Designing a minibinder for an Rrf2 family regulator

How can a small helical protein cover greasy side chains while also satisfying the polar groups around them? That is the problem posed by this site on an Rrf2 family transcriptional regulator from an unclassified Xanthobacter. Its helices present aromatic and aliphatic surfaces, while neighbouring loops offer charged side chains and backbone hydrogen-bonding groups.

The target sequence is: MAGRLSQVGRKRMYFTRQTEIAVSILSLCARAPETYVTKREMADHAQASAGTAARVAATLAQRRLLRSRHDGSVQLAVDPREVTLAQILSITQPGLAWLQEERSVTVSAASAFHVVVEAGYRNLLHLAERYTVADFASEPRA

The starting binder, 73 residues long, is: PSDEEVNAMFRKELEDIFVEMWNLKQAGELNEKTKNILRRKLSKVVEEIEDSPADIDIIVLVAVMQITLLLNQ

Predicted complex (target, then binder):
């Protein structure tokens, strides 16, 4: 955790709003995988506007994590035990272009920064692979 | 500004903190006093990030995490 700099009440620093909304929607769908969740139910659970929740749900549907009906309601398209937080992050928190930028092989403070950030990204994904949508569905979510 | 412009700005601010830390370490001057100065600079950037309406990318998040980790070792 970003420790004392991001104490309780400042959870945004770990995940973007888009990631938090995505996890919220997927968790809600996982609690009743045989039913469709409405736009209003998504927005209320994620504490977001209906438009924002719908946009995030559409992104998840494009990536085949959800299936949608014409009224915008959604259902899980995959087993919640097989959807990891790492997959969700890769969809909702892009940054791959910066990581793929070529950099000087000469060691400098700037190249060291890039190396440290890249290593941190890979470590974050390794940890995030251990958590699934099923895990989030089994806990109350704030 | 666009979300990418905002993220590029935060990445640069975080890089600047890291460079300052790196330079202090190379000079043998990375101690609790200088670390505290950098922690305060980092805290101000985190507040700006939290106040921003932009969607913050994973690089900004990871940079904050890595600098925090390095300053608390």

Structures and the effects of mutations are all inferred by computation, not measured. Every mutation is made in the binder, and each variant is compared with the parent, meaning the best design so far.

1. Binder Pro53 lies in a loop and has no lasting contact with the target. What does Pro53Arg do to complex formation? It is predicted to leave it about unchanged, and the parent stays. Arginine finds no regular partner either. Contacts appear elsewhere, including a backbone hydrogen bond from binder Ile58 to target Gln93, but bring no evident advantage.

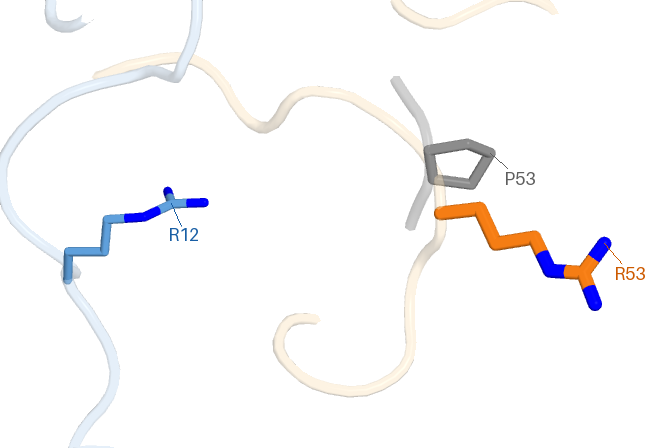
Pro53Arg near target Arg12, with the old side chain gray, the new one orange and target residues blue. Throughout, dashed lines are the polar contacts of just the one model drawn; some don't hold up in repeat predictions, and the text doesn't count them.

2. Arg39, in the binder's second helix, also lacks a consistent partner. Would Arg39Val give a better binder? No, the prediction is an equivalent one, so the parent is kept. Valine meets target Leu5, near the amino terminus, but this small hydrophobic contact probably lies too far from the main interface to matter.

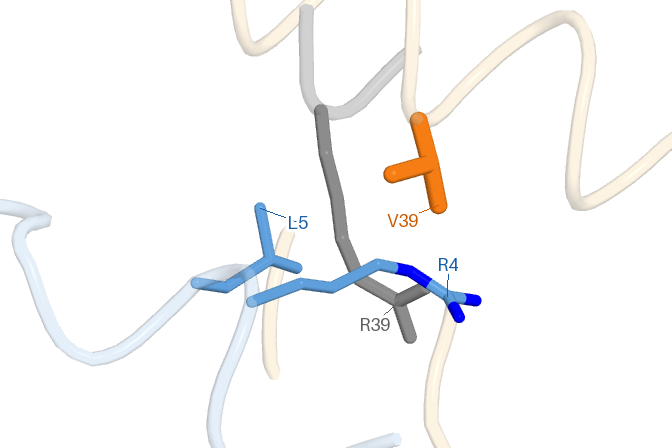
Arg39Val with target Arg4 and Leu5.

3. Binder Ala54 is another loop residue without a regular contact. Is binding tighter, looser or the same with Ala54Met? About the same, as modelled, and the mutation is dropped. Methionine does not settle against the target, and extra hydrophobic surface presumably earns nothing unless it is buried.

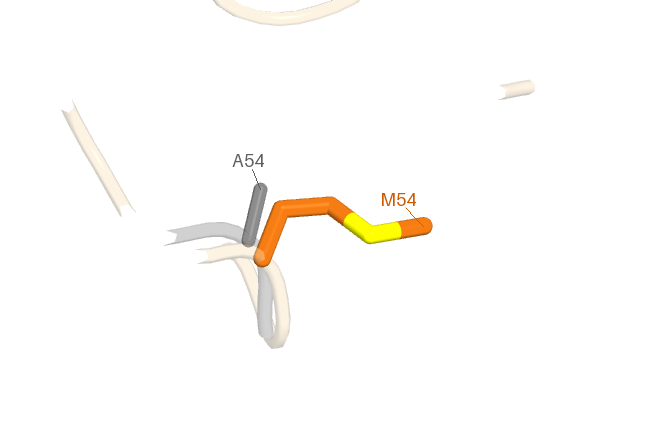
Ala54Met, with the old binder laid onto the new pose and no target residue close enough to draw.

4. Binder Ile49, in helix 2, grazes target Met13, while Asn72, in helix 3, has no stable contact. How do Ile49Val and Asn72Met together affect complex formation? It is predicted to be essentially unaffected, and the parent remains. Neither new side chain engages the target, which suggests that the faint touch on Met13 was dispensable.

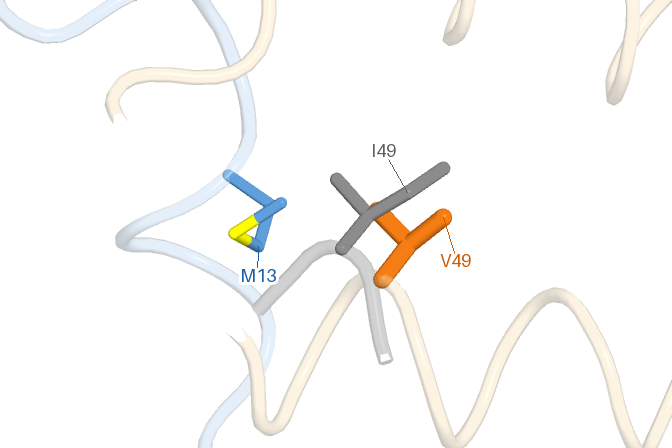
Ile49Val beside target Met13.

5. Glu15, in the binder's first helix, rests against target Phe113. Would Glu15Asp make a better binder? No, a worse one is predicted, so glutamate stays. Aspartate still touches Phe113, and the contacts alone do not explain the loss. With one methylene fewer, it may offer the ring less nonpolar surface, and it is also generally a poorer helix former.

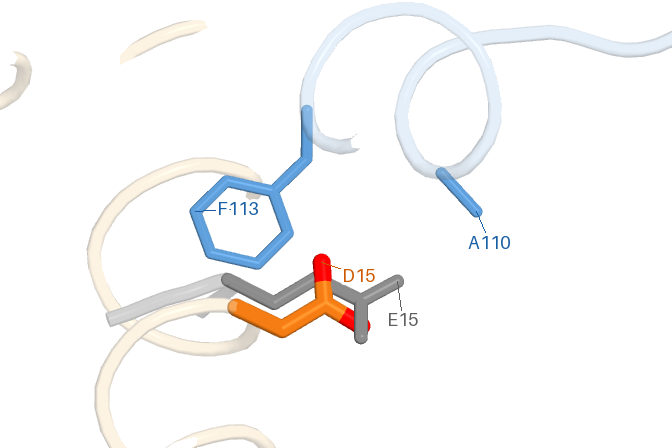
Glu15Asp with target Ala110 and Phe113.

6. Binder Val19, in helix 1, touches target Ala109, and Ser43, in helix 2, has no persistent partner. What is the verdict on Val19Leu with Ser43Ile? Predicted binding is about the same, and neither is retained. Leucine keeps the Ala109 contact, while isoleucine reaches target Met1 and Leu5. As in trial 2, touching the target's amino terminus seems to add little.

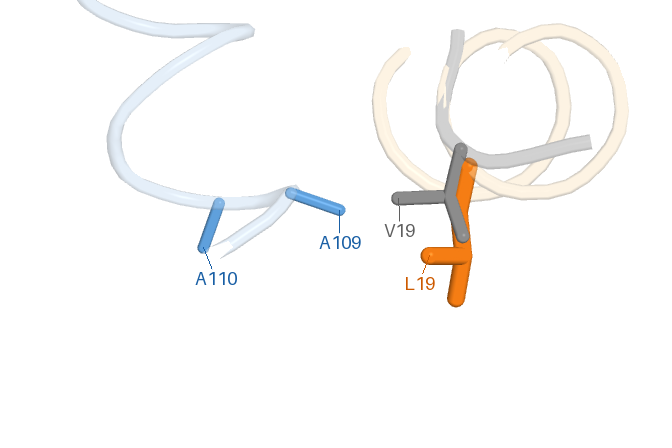
Val19Leu with target Ala109 and Ala110.

7. Binder Phe18, in helix 1, lies across target Ala112, Phe113 and Val116, while Leu61, in helix 3, only brushes target Met13. What happens to complex formation with Phe18Ile and Leu61Phe? It is predicted to be disfavoured, and the parent stands. Ile18 keeps the same neighbours, and Phe61 meets target Val8 and Met13. The binder moves, however, and despite some new contacts, its Ile58 loses target Tyr121 and its Ile59 loses target Gly95 and Leu99. Isoleucine may fill the space of the ring at position 18 poorly, but the pair does not separate the two effects.

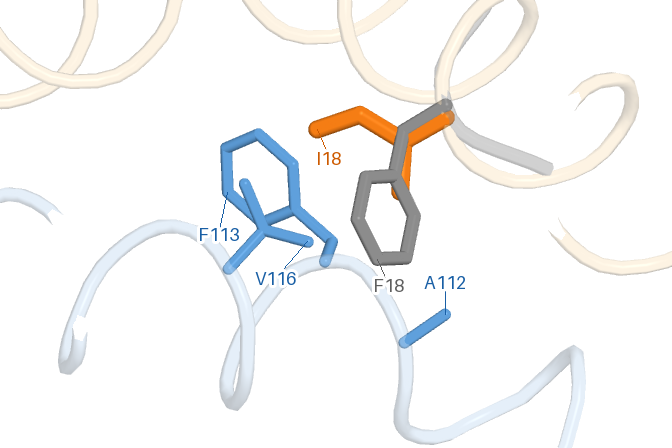
Phe18Ile with target Ala112, Phe113 and Val116, the old binder laid onto the new pose.

8. Binder Arg11, in helix 1, lies against target Trp98. Would Arg11Glu yield a better binder? No, it is predicted to be worse, and arginine is kept. Glutamate makes only glancing contact with target Trp98 and Phe113, and binder Ile59 loses target Leu99. A long, positively charged side chain suits the electron-rich face of a tryptophan, so shortening it and reversing its charge plausibly removes that benefit.

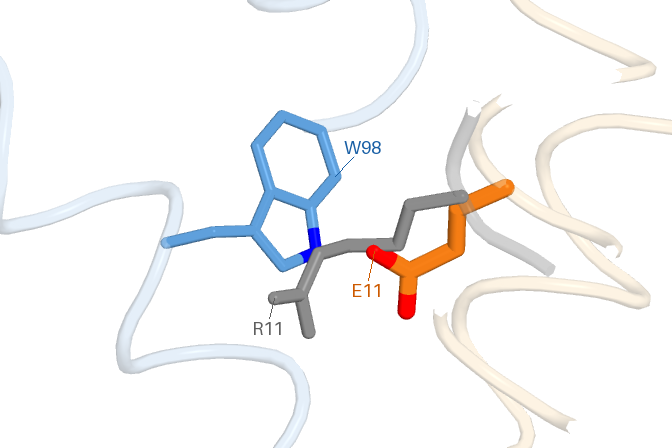
Arg11Glu beside target Trp98.

9. In binder helix 3, Ile59 nestles among target Gly95, Trp98, Leu99 and Val117. Gln66 lies over target Val116 and Gly120 and hydrogen bonds to the Val116 backbone. Do Ile59Val and Gln66Phe tighten binding, loosen it or leave it alone? Far looser binding is predicted, and both are discarded. The variant cannot be placed reliably, so its contacts are unknown. Valine might underfill the hollow, while phenylalanine adds bulk and cannot make the hydrogen bond. Either could be responsible.

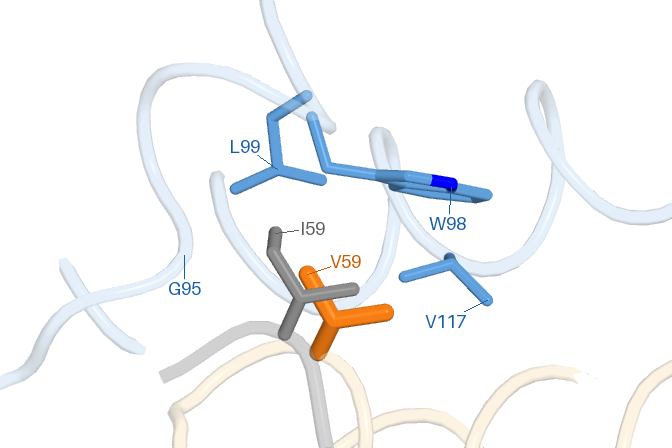
Ile59Val with target Gly95, Trp98, Leu99 and Val117.

10. Binder Ile56, in the loop before helix 3, skims target Thr16 and Gln93, and Leu61 skims target Met13. How does complex formation respond to Ile56Asn and Leu61Asp? It is predicted to be largely unaffected, leaving the parent in place. Asparagine hydrogen bonds to the backbone of target Arg12 and Phe15, while aspartate lightly touches target Arg12, Met13 and Tyr14. This edge appears to tolerate polar residues, though a gain at one position could mask a loss at the other.

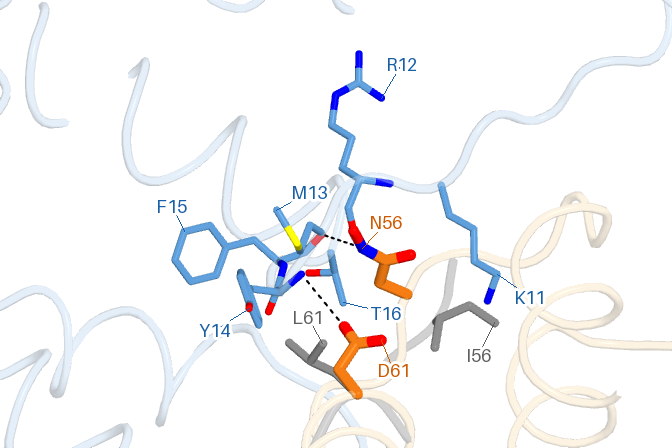
Ile56Asn and Leu61Asp along the target loop from Lys11 to Thr16, the old binder laid onto the new pose.

11. Binder Asp57, in the same loop, touches target Pro94, and Ala63, in helix 3, sits against target Phe113. Would Asp57Glu with Ala63Arg be a better binder? No, the prediction is a far worse one, and the parent is kept. No trustworthy arrangement of the complex emerges. A large charged residue in alanine's snug, hydrophobic position is the likelier cause, although neither mutation is tested alone.

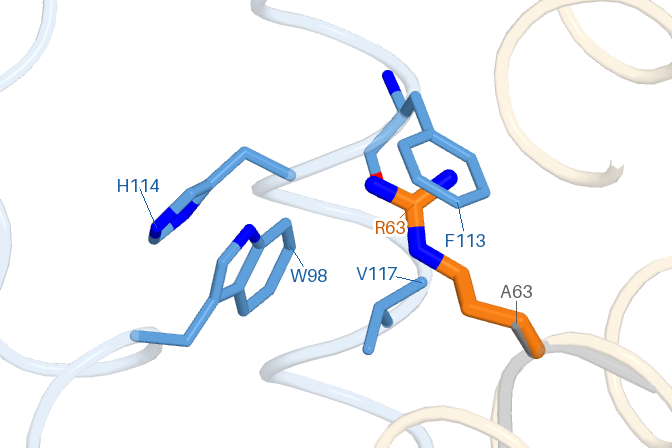
Ala63Arg with target Trp98, Phe113, His114 and Val117, the variant laid onto the earlier design's pose.

12. Binder Leu61 still makes only marginal contact with target Met13. Is binding tighter, looser or the same with Leu61Tyr? Tighter, by prediction, and this variant becomes the parent. Tyrosine lies against target Met13 and Tyr14 and hydrogen bonds to the Met13 backbone. The binder repositions, its Asp55 meeting target Arg17 and its Ile58 bonding to target Gln93, though both contacts also arise in neutral variants. The gain probably comes from tyrosine engaging a loop that leucine hardly reaches. It also casts more suspicion on Phe18Ile in trial 7, where position 61 is likewise aromatic.

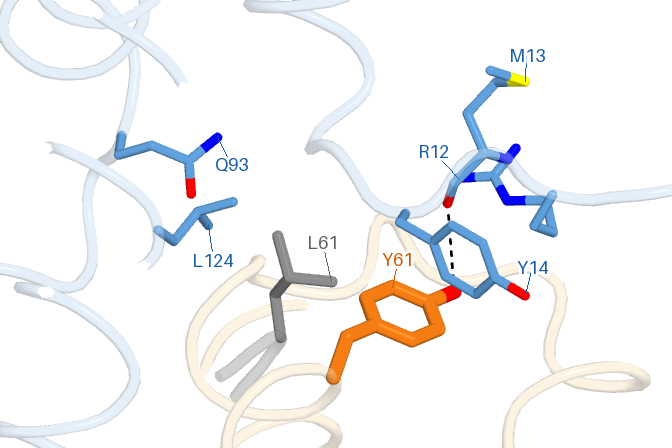
Leu61Tyr with target Arg12, Met13, Tyr14, Gln93 and Leu124.

13. Binder Ala8, in helix 1, has no sustained contact with the target. What does Ala8Glu do to complex formation? No real change is predicted, so the Tyr61 parent continues. Glutamate also finds no partner, and its charge presumably just faces the solvent.

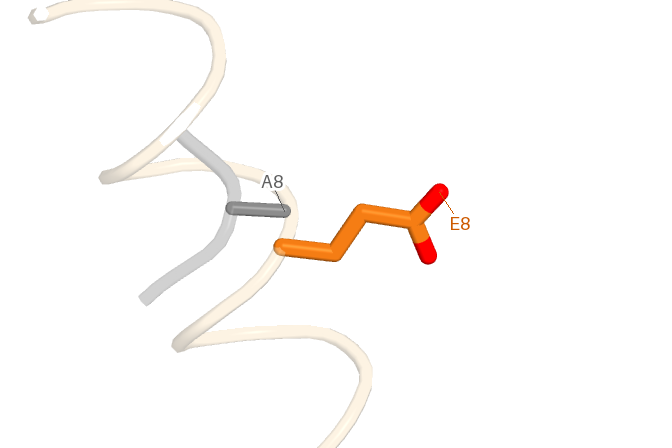
Ala8Glu, with no target residue close enough to draw.

14. Binder Arg11 leans on target Trp98, and Leu70, in helix 3, just reaches target Val116. Would Arg11Gln with Leu70Lys improve the binder? No, it is predicted to be worse, and both are dropped. Glutamine still touches Trp98 and lysine rests on Val116. Binder Ile59 gains contact with target Val117, but binder Gln66 loses target Gly120. Losing the positive charge beside Trp98 would agree with trial 8, although the lysine may share the blame.

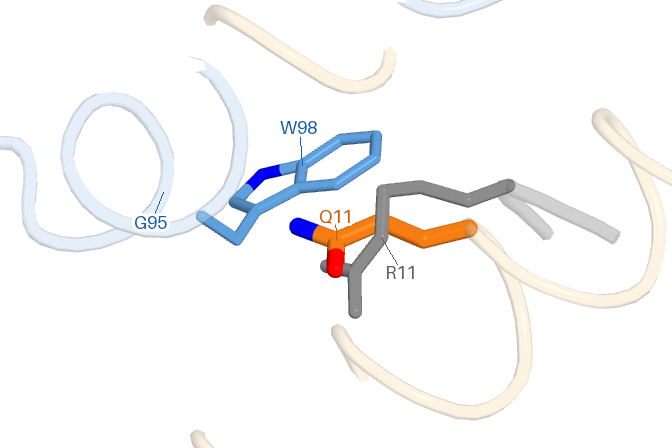
Arg11Gln with target Gly95 and Trp98.

15. Binder Ala63 adjoins target Phe113, and Gln66 spans target Val116 and Gly120, bonding to the Val116 backbone. What is the verdict on Ala63Tyr with Gln66Phe? Predicted binding is far looser, and the parent is unchanged. The model finds no dependable way to seat this variant. Two rings probably crowd the face of helix 3 that lies closest to the target. Trials 9 and 11 point the same way, but all three change two residues at once.

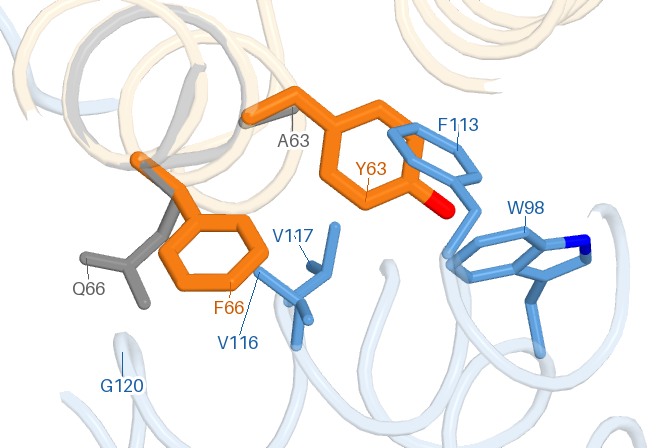
Ala63Tyr and Gln66Phe with target Trp98, Phe113, Val116, Val117 and Gly120, the variant laid onto the earlier design's pose.

16. In the parent, binder Asp57 lightly touches target Thr16, Gln93, Pro94 and Gly95. Tyr61 covers target Met13 and Tyr14 and bonds to the Met13 backbone. How do Asp57Val and Tyr61Phe affect complex formation? It is predicted to be favoured, and the variant becomes the parent. Valine settles against Pro94, and phenylalanine keeps Met13 without the hydrogen bond. As the binder shifts, its Arg11 forms a salt bridge with target Glu101 and its Asn7 a backbone hydrogen bond with target Trp98. Binder Ile58 and Val62 give up target Tyr121 and Val117, respectively. Valine may suit the nonpolar proline ring better than aspartate does, but credit belongs to the pair. The tyrosine hydroxyl appears unnecessary in this setting.

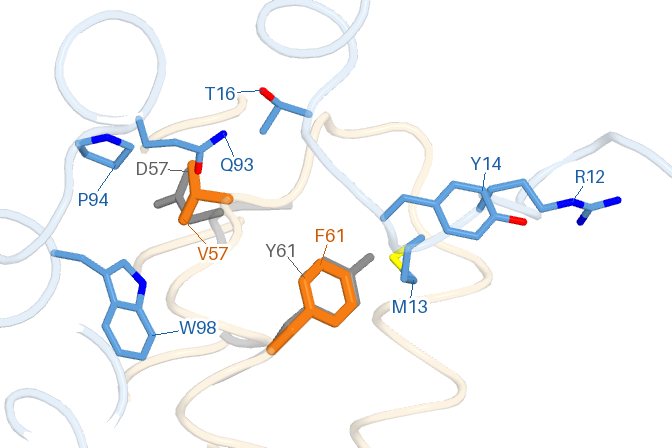
Asp57Val and Tyr61Phe with target Met13, Tyr14, Thr16, Gln93, Pro94 and Trp98.

The best design overall comes from trial 16 and differs from the start by Asp57Val and Leu61Phe. It is predicted to bind far better than the starting design, with a confidently modelled interface.

Its sequence is: PSDEEVNAMFRKELEDIFVEMWNLKQAGELNEKTKNILRRKLSKVVEEIEDSPADIVIIVFVAVMQITLLLNQ

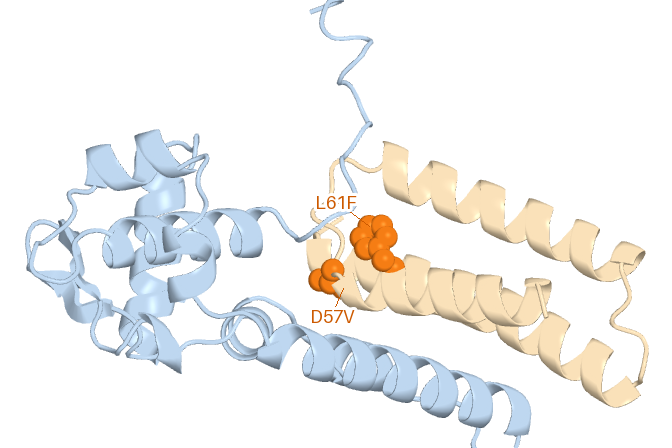
The final complex, with the target pale blue, the binder pale orange and side chains that differ from the start as orange spheres.

What does this target want from a binder? The predictions favour a hydrophobic core from binder helix 3. Ile58 meets target Phe15, Gln93 and Leu124, Ile59 meets target Leu96, Trp98, Val117 and Tyr121, and Val62 covers target Gly120 and Tyr121. Position 63 seems to need a small side chain against target Trp98, Phe113 and Val117, and position 66 a polar one such as glutamine that can bond to the target's Val116 backbone. Beside this core, the predictions favour an aromatic ring at 61 against target Met13 and, paired with phenylalanine there, valine at 57 against target Pro94.

In binder helix 1, they favour arginine at 11 for target Trp98 and Glu101, glutamate over aspartate at 15, and keeping Phe18 against target Phe113, with Val19 and Trp22 covering target Ala109. They argue against a shorter, acidic residue at 11 and, on the evidence of paired mutations only, against bulky replacements at 63 and 66 or smaller ones at 18 and 59. Changes at binder positions 8, 53 and 54, and added contacts with the target's amino terminus, bring no predicted benefit.